# Side-chain changes in a minibinder against an acetyltransferase

Target acetyltransferase: MSVGYEAVRKLTAVDLIDGFDCGEPALNLFLQRFALTNQKANSAQTYVCCQDGAVVAFYSLAVGSIDPLVAPARVLKGMARHPVPVMILARLAVDQHHQARGLGKAMLKDALMRTAQAADIAGIRCLLVHAKDDTARRWYEAWEFEPSPTDPYHLFLLLKDLKAMLSG

Starting 84-residue minibinder: SLEEELRLMKELLDIVAEIEMLMKELEVQMIKNNIPFGHHGHHGHGNGKPTPKILQLMKEIYELLMKFFAKFEELVEVLLKRKQ

Folding the sequences together gives this model.
């Protein structure tokens, strides 16, 4: 009997991760072997959705800044010539048995909310994602992320647009 | 090979340790510039812009994160070959 999905929260050492399988070995391995290590180092924070104590979806966020030359013009509008402060959505995955149920959308929306909450702390300009393949790229483009002029698999969502999505 | 796996694991952990040091320095710089850090008080409190030092630290962190993920993909390939 399913009890539904728990609220998204930060990964802990006691969360059940061994059975997680999103169909991408790299994403499975990241959760299994590196997510807590990176979290303890504060290099990336991992957030999970659980069902019955088992992780069924996760995403990871990190802070950084990037060369303005790789950012779309809308991101650069009104900025001095500086590295562009960004939030990075480093990983996002949903377990194969839980896909096609809107959980990926819910995880991305949660990531947008946390990005908005953090934005004033470091002057975060946008959310950056590195899409692994064309399928992921198209999925993020449907969320109105726009590609870098130098790499179509690096996609940006301007904080202004992100906040509008959360208000709508 | 196991030797290649262990080498890659060590390299990945060294990168994480370097990022950890930069994140600690970033925290110091944010405090010095009255930028609220994380869970204390109101998010978005304070109205300071990141300083050039803060932006440079964030750039170094980004570059190390990209190095981590590139090296991570190498580890995944090694592990997949061993798994058959």
């Amino acid at each position: 009997m399913s009890v539904g999905y728990e609220a998204v929260r930060k990964l802990t050492a006691v969360d059940l991760i061994d059975g997680f399988d999103c169909g991408e070995p790299a994403l499975n391995l990241f959760l299994q072997r590196f997510a807590l290590t990176n979290q303890k180092a504060n290099s990336a924070q991992t957030y999970v959705c659980c069902q019955d104590g088992a992780v069924v979806a996760f995403y990871s966020l990190a802070v950084g800044s990037i060369d303005p030359l790789v950012a779309p013009a809308r991101v650069l509008k009104g900025m001095a010539r500086h590295p562009v402060p960004v939030m990075i959505l480093a990983r996002l995955a949903v377990d194969q048995h839980h896909q096609a149920r809107g959980l990926g959308k819910a995880m991305l929306k949660d990531a947008l909310m946390r990005t908005a909450q953090a934005a004033d702390i470091a002057g975060i300009r946008c959310l950056l994602v590195h899409a692994k393949d064309d399928t992921a790229r198209r999925w993020y483009e449907a969320w109105e992320f726009e590609p870098s002029p130098t790499d179509p698999y690096h996609l940006f969502l301007l904080l202004k647009d992100l906040k509008a999505m959360l208000s709508g | 090979s196991l030797e290649e796996e262990l080498r890659l694991m060590k390299e990945l952990l060294d990168i994480v340790a370097e990022i950890e040091m930069l994140m600690k320095e970033l925290e110091v710089q944010m405090i010095k510039n009255n930028i609220p850090f994380g869970h204390h008080g109101h998010h978005g409190h304070g109205n300071g812009k990141p300083t050039p030092k803060i932006l440079q630290l964030m750039k170094e962190i980004y570059e190390l994160l990209m190095k981590f993920f590139a090296k991570f993909e190498e580890l995944v390939e090694v592990l997949l070959k061993r798994k058959q």

The binder lays two helices across a site with two parts. A helical stretch of the target presents Ala26, Leu29, Phe30 and Phe34 beside the charged Arg33. Past a loop containing Asn42 and Ser43, the target's strands contribute Ser65, Ile88, Arg91, Leu128 and His130.

All structures and effects on binding are computational predictions, not measurements. Each step alters the current lead, the best design so far.

## 1. M9E

Binder Met9, in the first helix, rests against target Phe34. With glutamate here, predicted binding is far stronger, and the variant becomes the current lead. Glu9 forms a salt bridge with target Arg33, which probably outweighs the lost nonpolar contact.

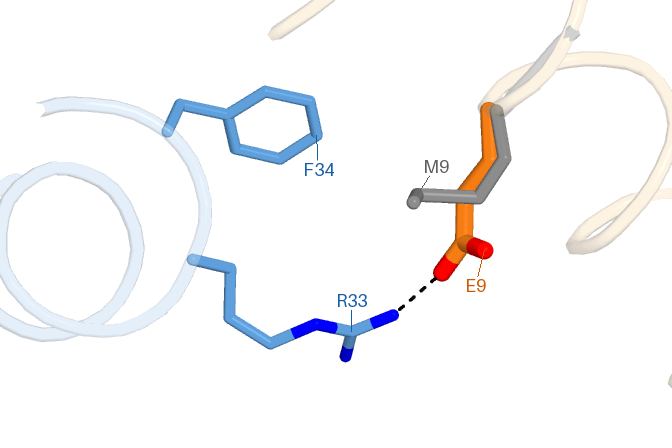
M9E beside target Arg33 and Phe34, with the old side chain gray, the new one orange and target residues blue. Only one of the repeated predictions is pictured each time, with dashes for its possible hydrogen bonds; only those that persist from model to model count as bonds in the text.

## 2. K59Q

Binder Lys59, in the second helix, hydrogen-bonds through its backbone to target Ser65. Glutamine leaves predicted binding about the same and is not kept. It adds contact with target Pro83 and retains the bond, which presumably needs no particular side chain.

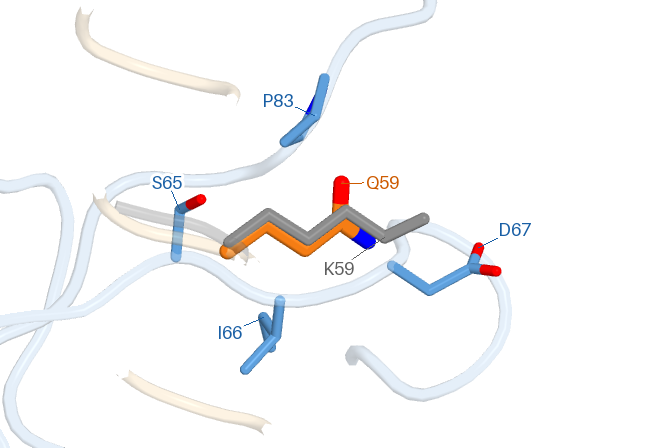
K59Q with target Ser65, Ile66, Asp67 and Pro83.

## 3. L75F

Leu75, in the binder's second helix, touches target Leu29 and Phe34. Phenylalanine is expected to enhance affinity and is carried forward. Its ring lies against target Phe34, and this aromatic pairing may compensate for a lost salt bridge between binder Glu5 and target Arg33.

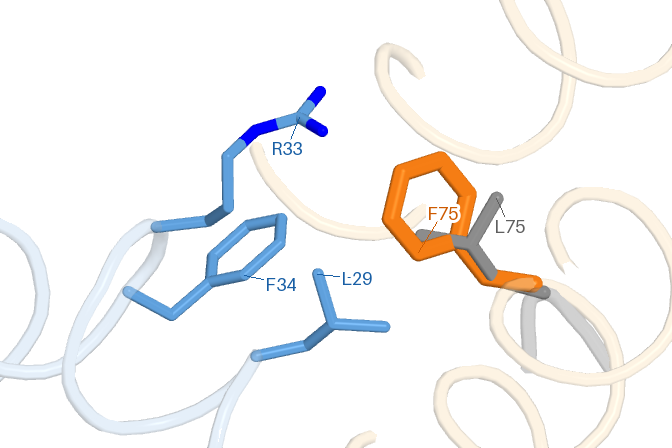
L75F with target Leu29, Arg33 and Phe34.

## 4. V16M and F37Y

Binder Val16, in the first helix, contacts target Asn38, while the binder's loop residue Phe37 grazes target Asn42 and Ile121. The modelled interaction gets much weaker, and both changes are dropped. Met16 reaches target Phe34, Thr37 and Asn38, Tyr37 stays peripheral, and binder Phe68 loses target Phe30. Methionine may crowd the helical patch, though neither change is tested alone.

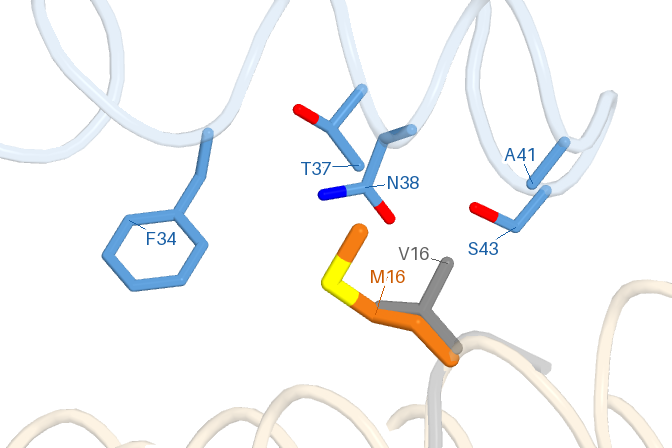
V16M with target Phe34, Thr37 and Asn38.

## 5. E20D

Glu20, in the binder's first helix, lies against target Ala41. Shortening it to aspartate is expected to reduce affinity, so glutamate stays. Asp20 touches the same alanine, and the contacts do not explain the loss.

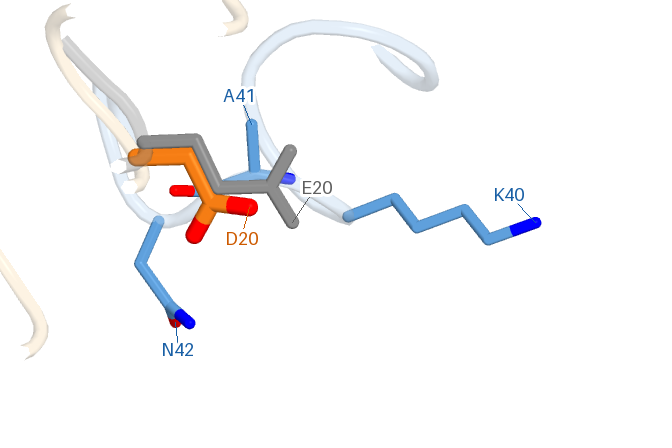
E20D with target Lys40, Ala41 and Asn42.

## 6. P36W

Pro36, in the binder's loop, only brushes target Ile121. Predicted binding is essentially unchanged with tryptophan, and the current lead stands. Trp36 finds no stable partner, which may explain the indifference, although binder Pro50 and Met58 lose contact with target Ala122.

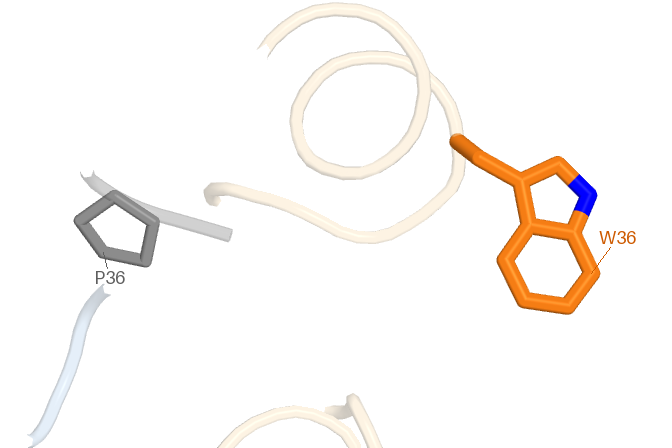
P36W, with the old binder overlaid on the new pose and no target residue near enough to draw.

## 7. E20M

Binder Glu20, next to target Ala41, now becomes methionine. This variant is expected to be a weaker binder and is set aside. Met20 keeps the alanine contact. Since aspartate also falls short, both length and charge may matter, though no contact shows why.

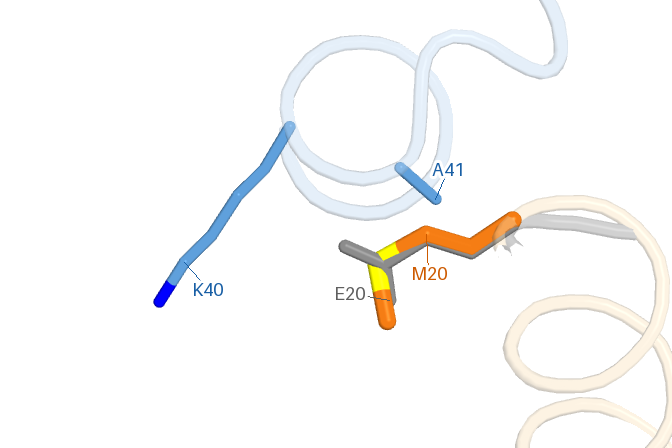
E20M with target Lys40 and Ala41.

## 8. Y62L and M66S

In the binder's second helix, Tyr62 sits against target Ile66, Ile88 and Leu128 and hydrogen-bonds to target His130, which binder Met66 also touches. Predicted binding is far weaker, and the pair is discarded. Leu62 reaches only target Ile88, and Ser66 has no lasting contact. Together, the smaller side chains probably leave the strand surface poorly covered.

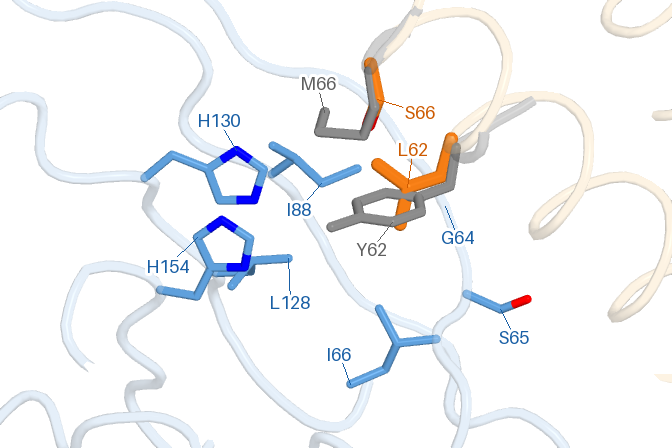
Y62L and M66S with target Ile66, Ile88, Leu128 and His130.

## 9. F72W

Phe72, in the binder's second helix, nestles among target Ala26, Leu29, Phe30 and Phe34. The modelled interaction gets weaker with tryptophan, so phenylalanine remains. Trp72 hydrogen-bonds to the backbone of target Ala26 and touches the other three, but losses elsewhere include binder Phe75 against target Phe34 and binder Val16 against target Asn38. The larger ring may displace its neighbours.

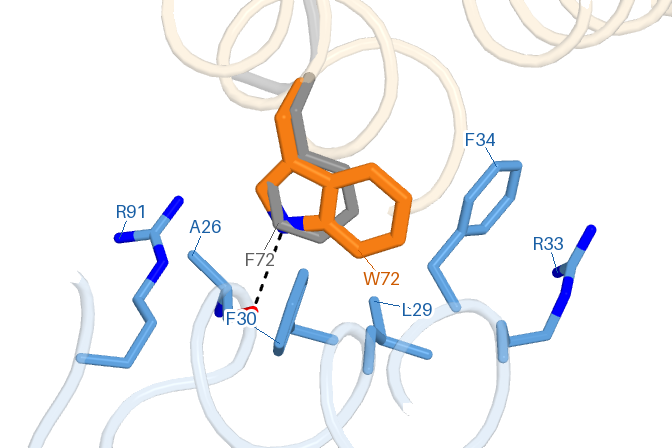
F72W with target Ala26, Leu29, Phe30 and Phe34.

## 10. L65F

Leu65, in the binder's second helix, lightly touches target Ser43, Ala62 and Ile88. Phenylalanine is expected to reduce affinity and is not adopted. It presses on target Ser43, Ala44 and Ala62, while binder Met30 and Ile35 lose target Ile121 and the binder's loop gains contacts. A bulky nonpolar ring may fit here only by shifting the surrounding interface.

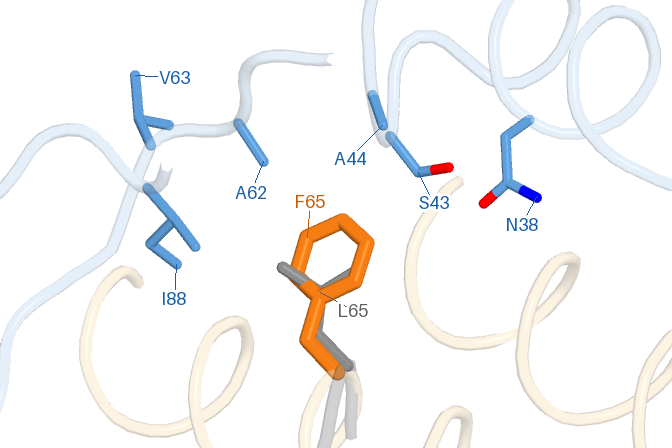
L65F with target Ser43, Ala44 and Ala62.

## 11. L12M and V16R

On the binder's first helix, Leu12 meets target Phe34 and Val16 meets target Asn38. The variant is expected to be a much weaker binder and is dropped. It cannot be placed reliably on the target, so its contacts are unknown. As in step 4, a long side chain at position 16 may crowd the site, but Met12 could also contribute.

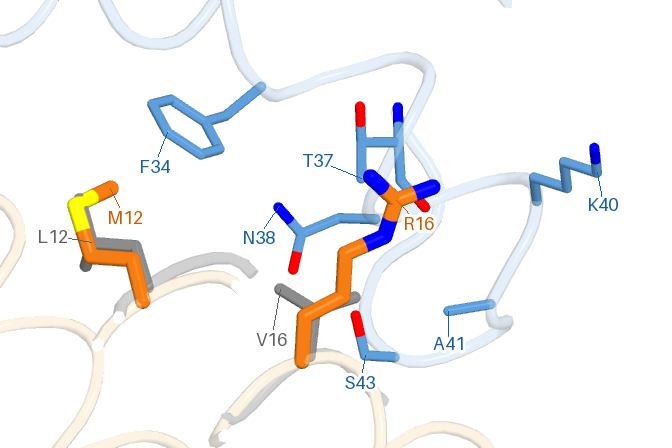
L12M and V16R overlaid on the earlier pose, with target Phe34, Thr37 and Asn38.

## 12. E5A and V76L

Binder Glu5, in the first helix, skims target Arg33, and binder Val76, in the second, contacts target Ala26 and Leu29. Predicted binding is much weaker, leaving the current lead in place. No dependable bound structure emerges. Removing a charge near the arginine and adding bulk at position 76 are both possible causes.

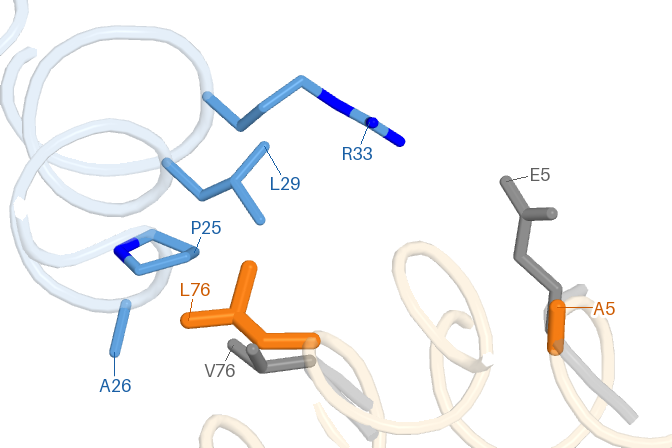
E5A and V76L overlaid on the earlier pose, with target Ala26, Leu29 and Arg33.

## 13. E20V and E73Y

Binder Glu20 touches target Ala41, while Glu73, in the binder's second helix, just reaches target Ala26. The pair is expected to reduce affinity sharply and is not kept. The binder's placement is too uncertain to read contacts. The result fits the other losses at position 20, but the share due to Tyr73 is unknown.

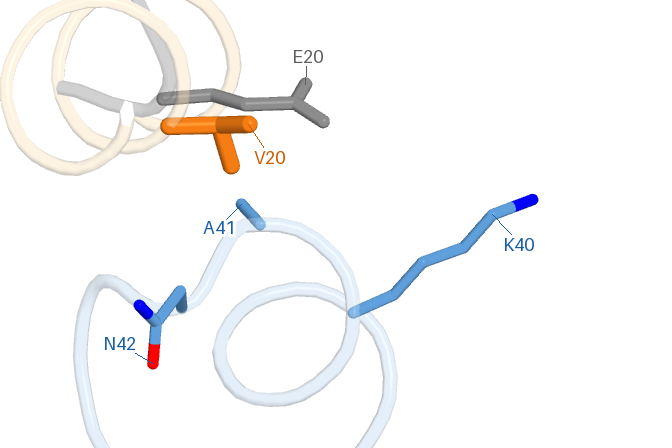
E20V overlaid on the earlier pose, with target Lys40, Ala41 and Asn42.

## 14. I19N

Ile19, in the binder's first helix, leans on target Ser43. With asparagine the modelled interaction holds about steady, and isoleucine is retained. Asn19 keeps that contact, and binder Leu65 settles against target Ile88. Position 19 apparently tolerates a polar side chain.

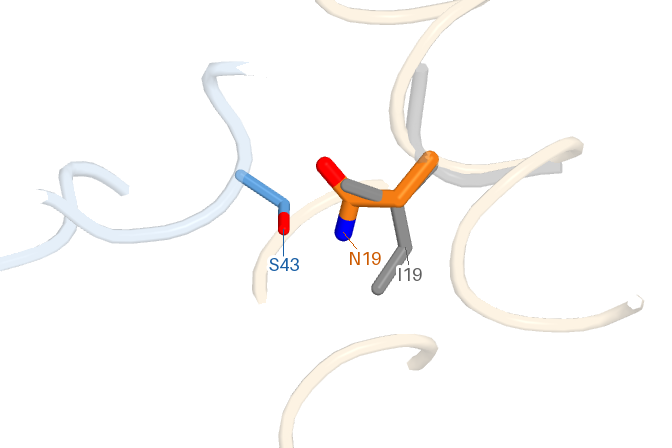
I19N with target Ser43.

## 15. L65H and F69D

Binder Leu65 lies loosely by target Ser43, Ala62 and Ile88. One turn along, binder Phe69 contacts target Phe30, Ala90 and Arg91. The double variant is expected to be a stronger binder and becomes the current lead.

His65 fits against target Ser43 and Ala62 and hydrogen-bonds to the serine's backbone, which the phenylalanine side chain of step 10 cannot do. Asp69 forms a salt bridge with target Arg91, and binder Glu5 regains its bridge to target Arg33. Matching these polar groups probably repays the lost nonpolar contacts, although neither change can be credited alone.

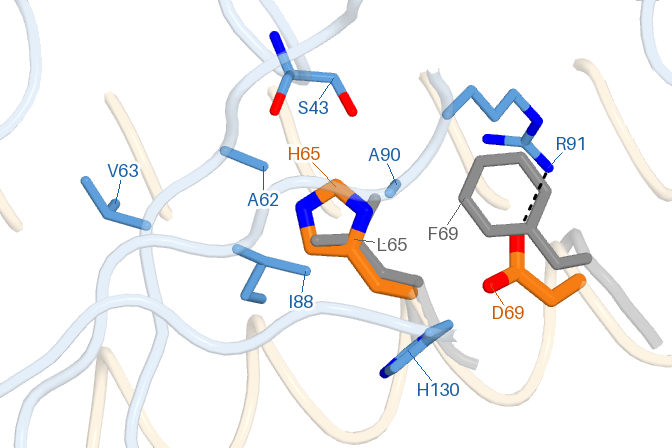
L65H and F69D with target Ser43, Ala62, Ala90 and Arg91.

## 16. F75Y

In the current lead, binder Phe75 contacts target Leu29 and Phe34. Tyrosine leaves predicted affinity similar and is not carried forward. Tyr75 stays on target Phe34 and hydrogen-bonds to target Arg33, but binder Glu9 loses its bridge to that arginine. The two effects may cancel.

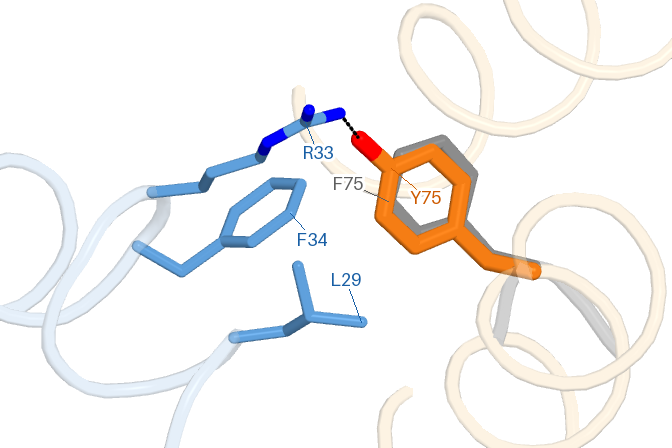
F75Y with target Leu29, Arg33 and Phe34.

## 17. I19V

Binder Ile19, still against target Ser43, is trimmed to valine. Predicted binding is about the same, so the current lead stands. Val19 preserves the contact, suggesting that isoleucine's extra carbon contributes little.

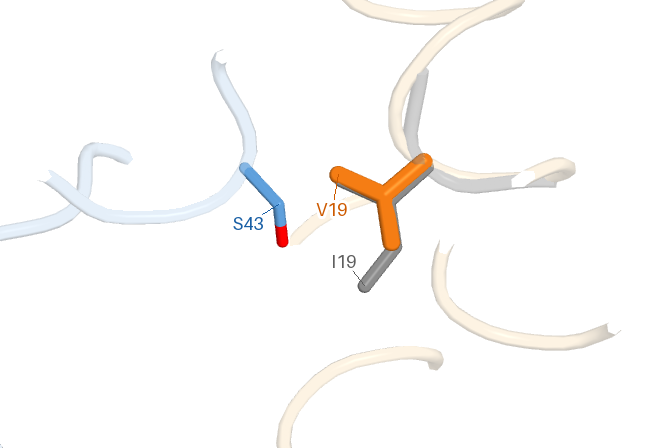
I19V with target Ser43.

## The final design and what the target favors

The best design carries M9E, L65H, F69D and L75F. Its interface is modelled with confidence, and it is expected to be a far stronger binder than the start.

Final sequence: SLEEELRLEKELLDIVAEIEMLMKELEVQMIKNNIPFGHHGHHGHGNGKPTPKILQLMKEIYELHMKFDAKFEEFVEVLLKRKQ

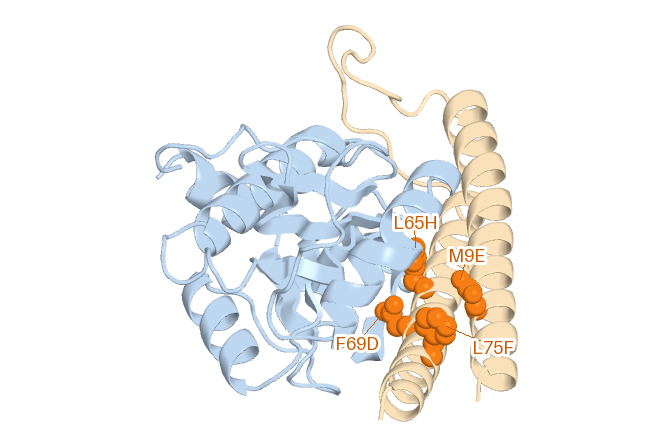
The final complex, with the target pale blue, the binder pale orange and side chains that differ from the start as orange spheres.

The predictions favor nonpolar cover over the target's helical patch around Leu29, Phe30 and Phe34, supplied by binder Leu12, Phe68, Phe72, Val76 and an aromatic ring at position 75. On the target's strands, they favor keeping the large binder pair Tyr62 and Met66, while the backbone of binder residues 55, 58 and 59 hydrogen-bonds to target Ser65.

Around these surfaces, the models prefer matched polar groups: binder Glu9 facing target Arg33, and binder His65 and Asp69 together facing the target's Ser43 backbone and Arg91. Glutamate is preferred at binder position 20, whereas positions 19, 36 and 59 tolerate the changes tried.

The predictions disfavor tryptophan at binder position 72 and phenylalanine at 65. Larger residues at 16 and 76 are also suspect, though that evidence comes only from paired changes. A new local contact does not ensure stronger predicted binding, especially when contacts elsewhere are lost.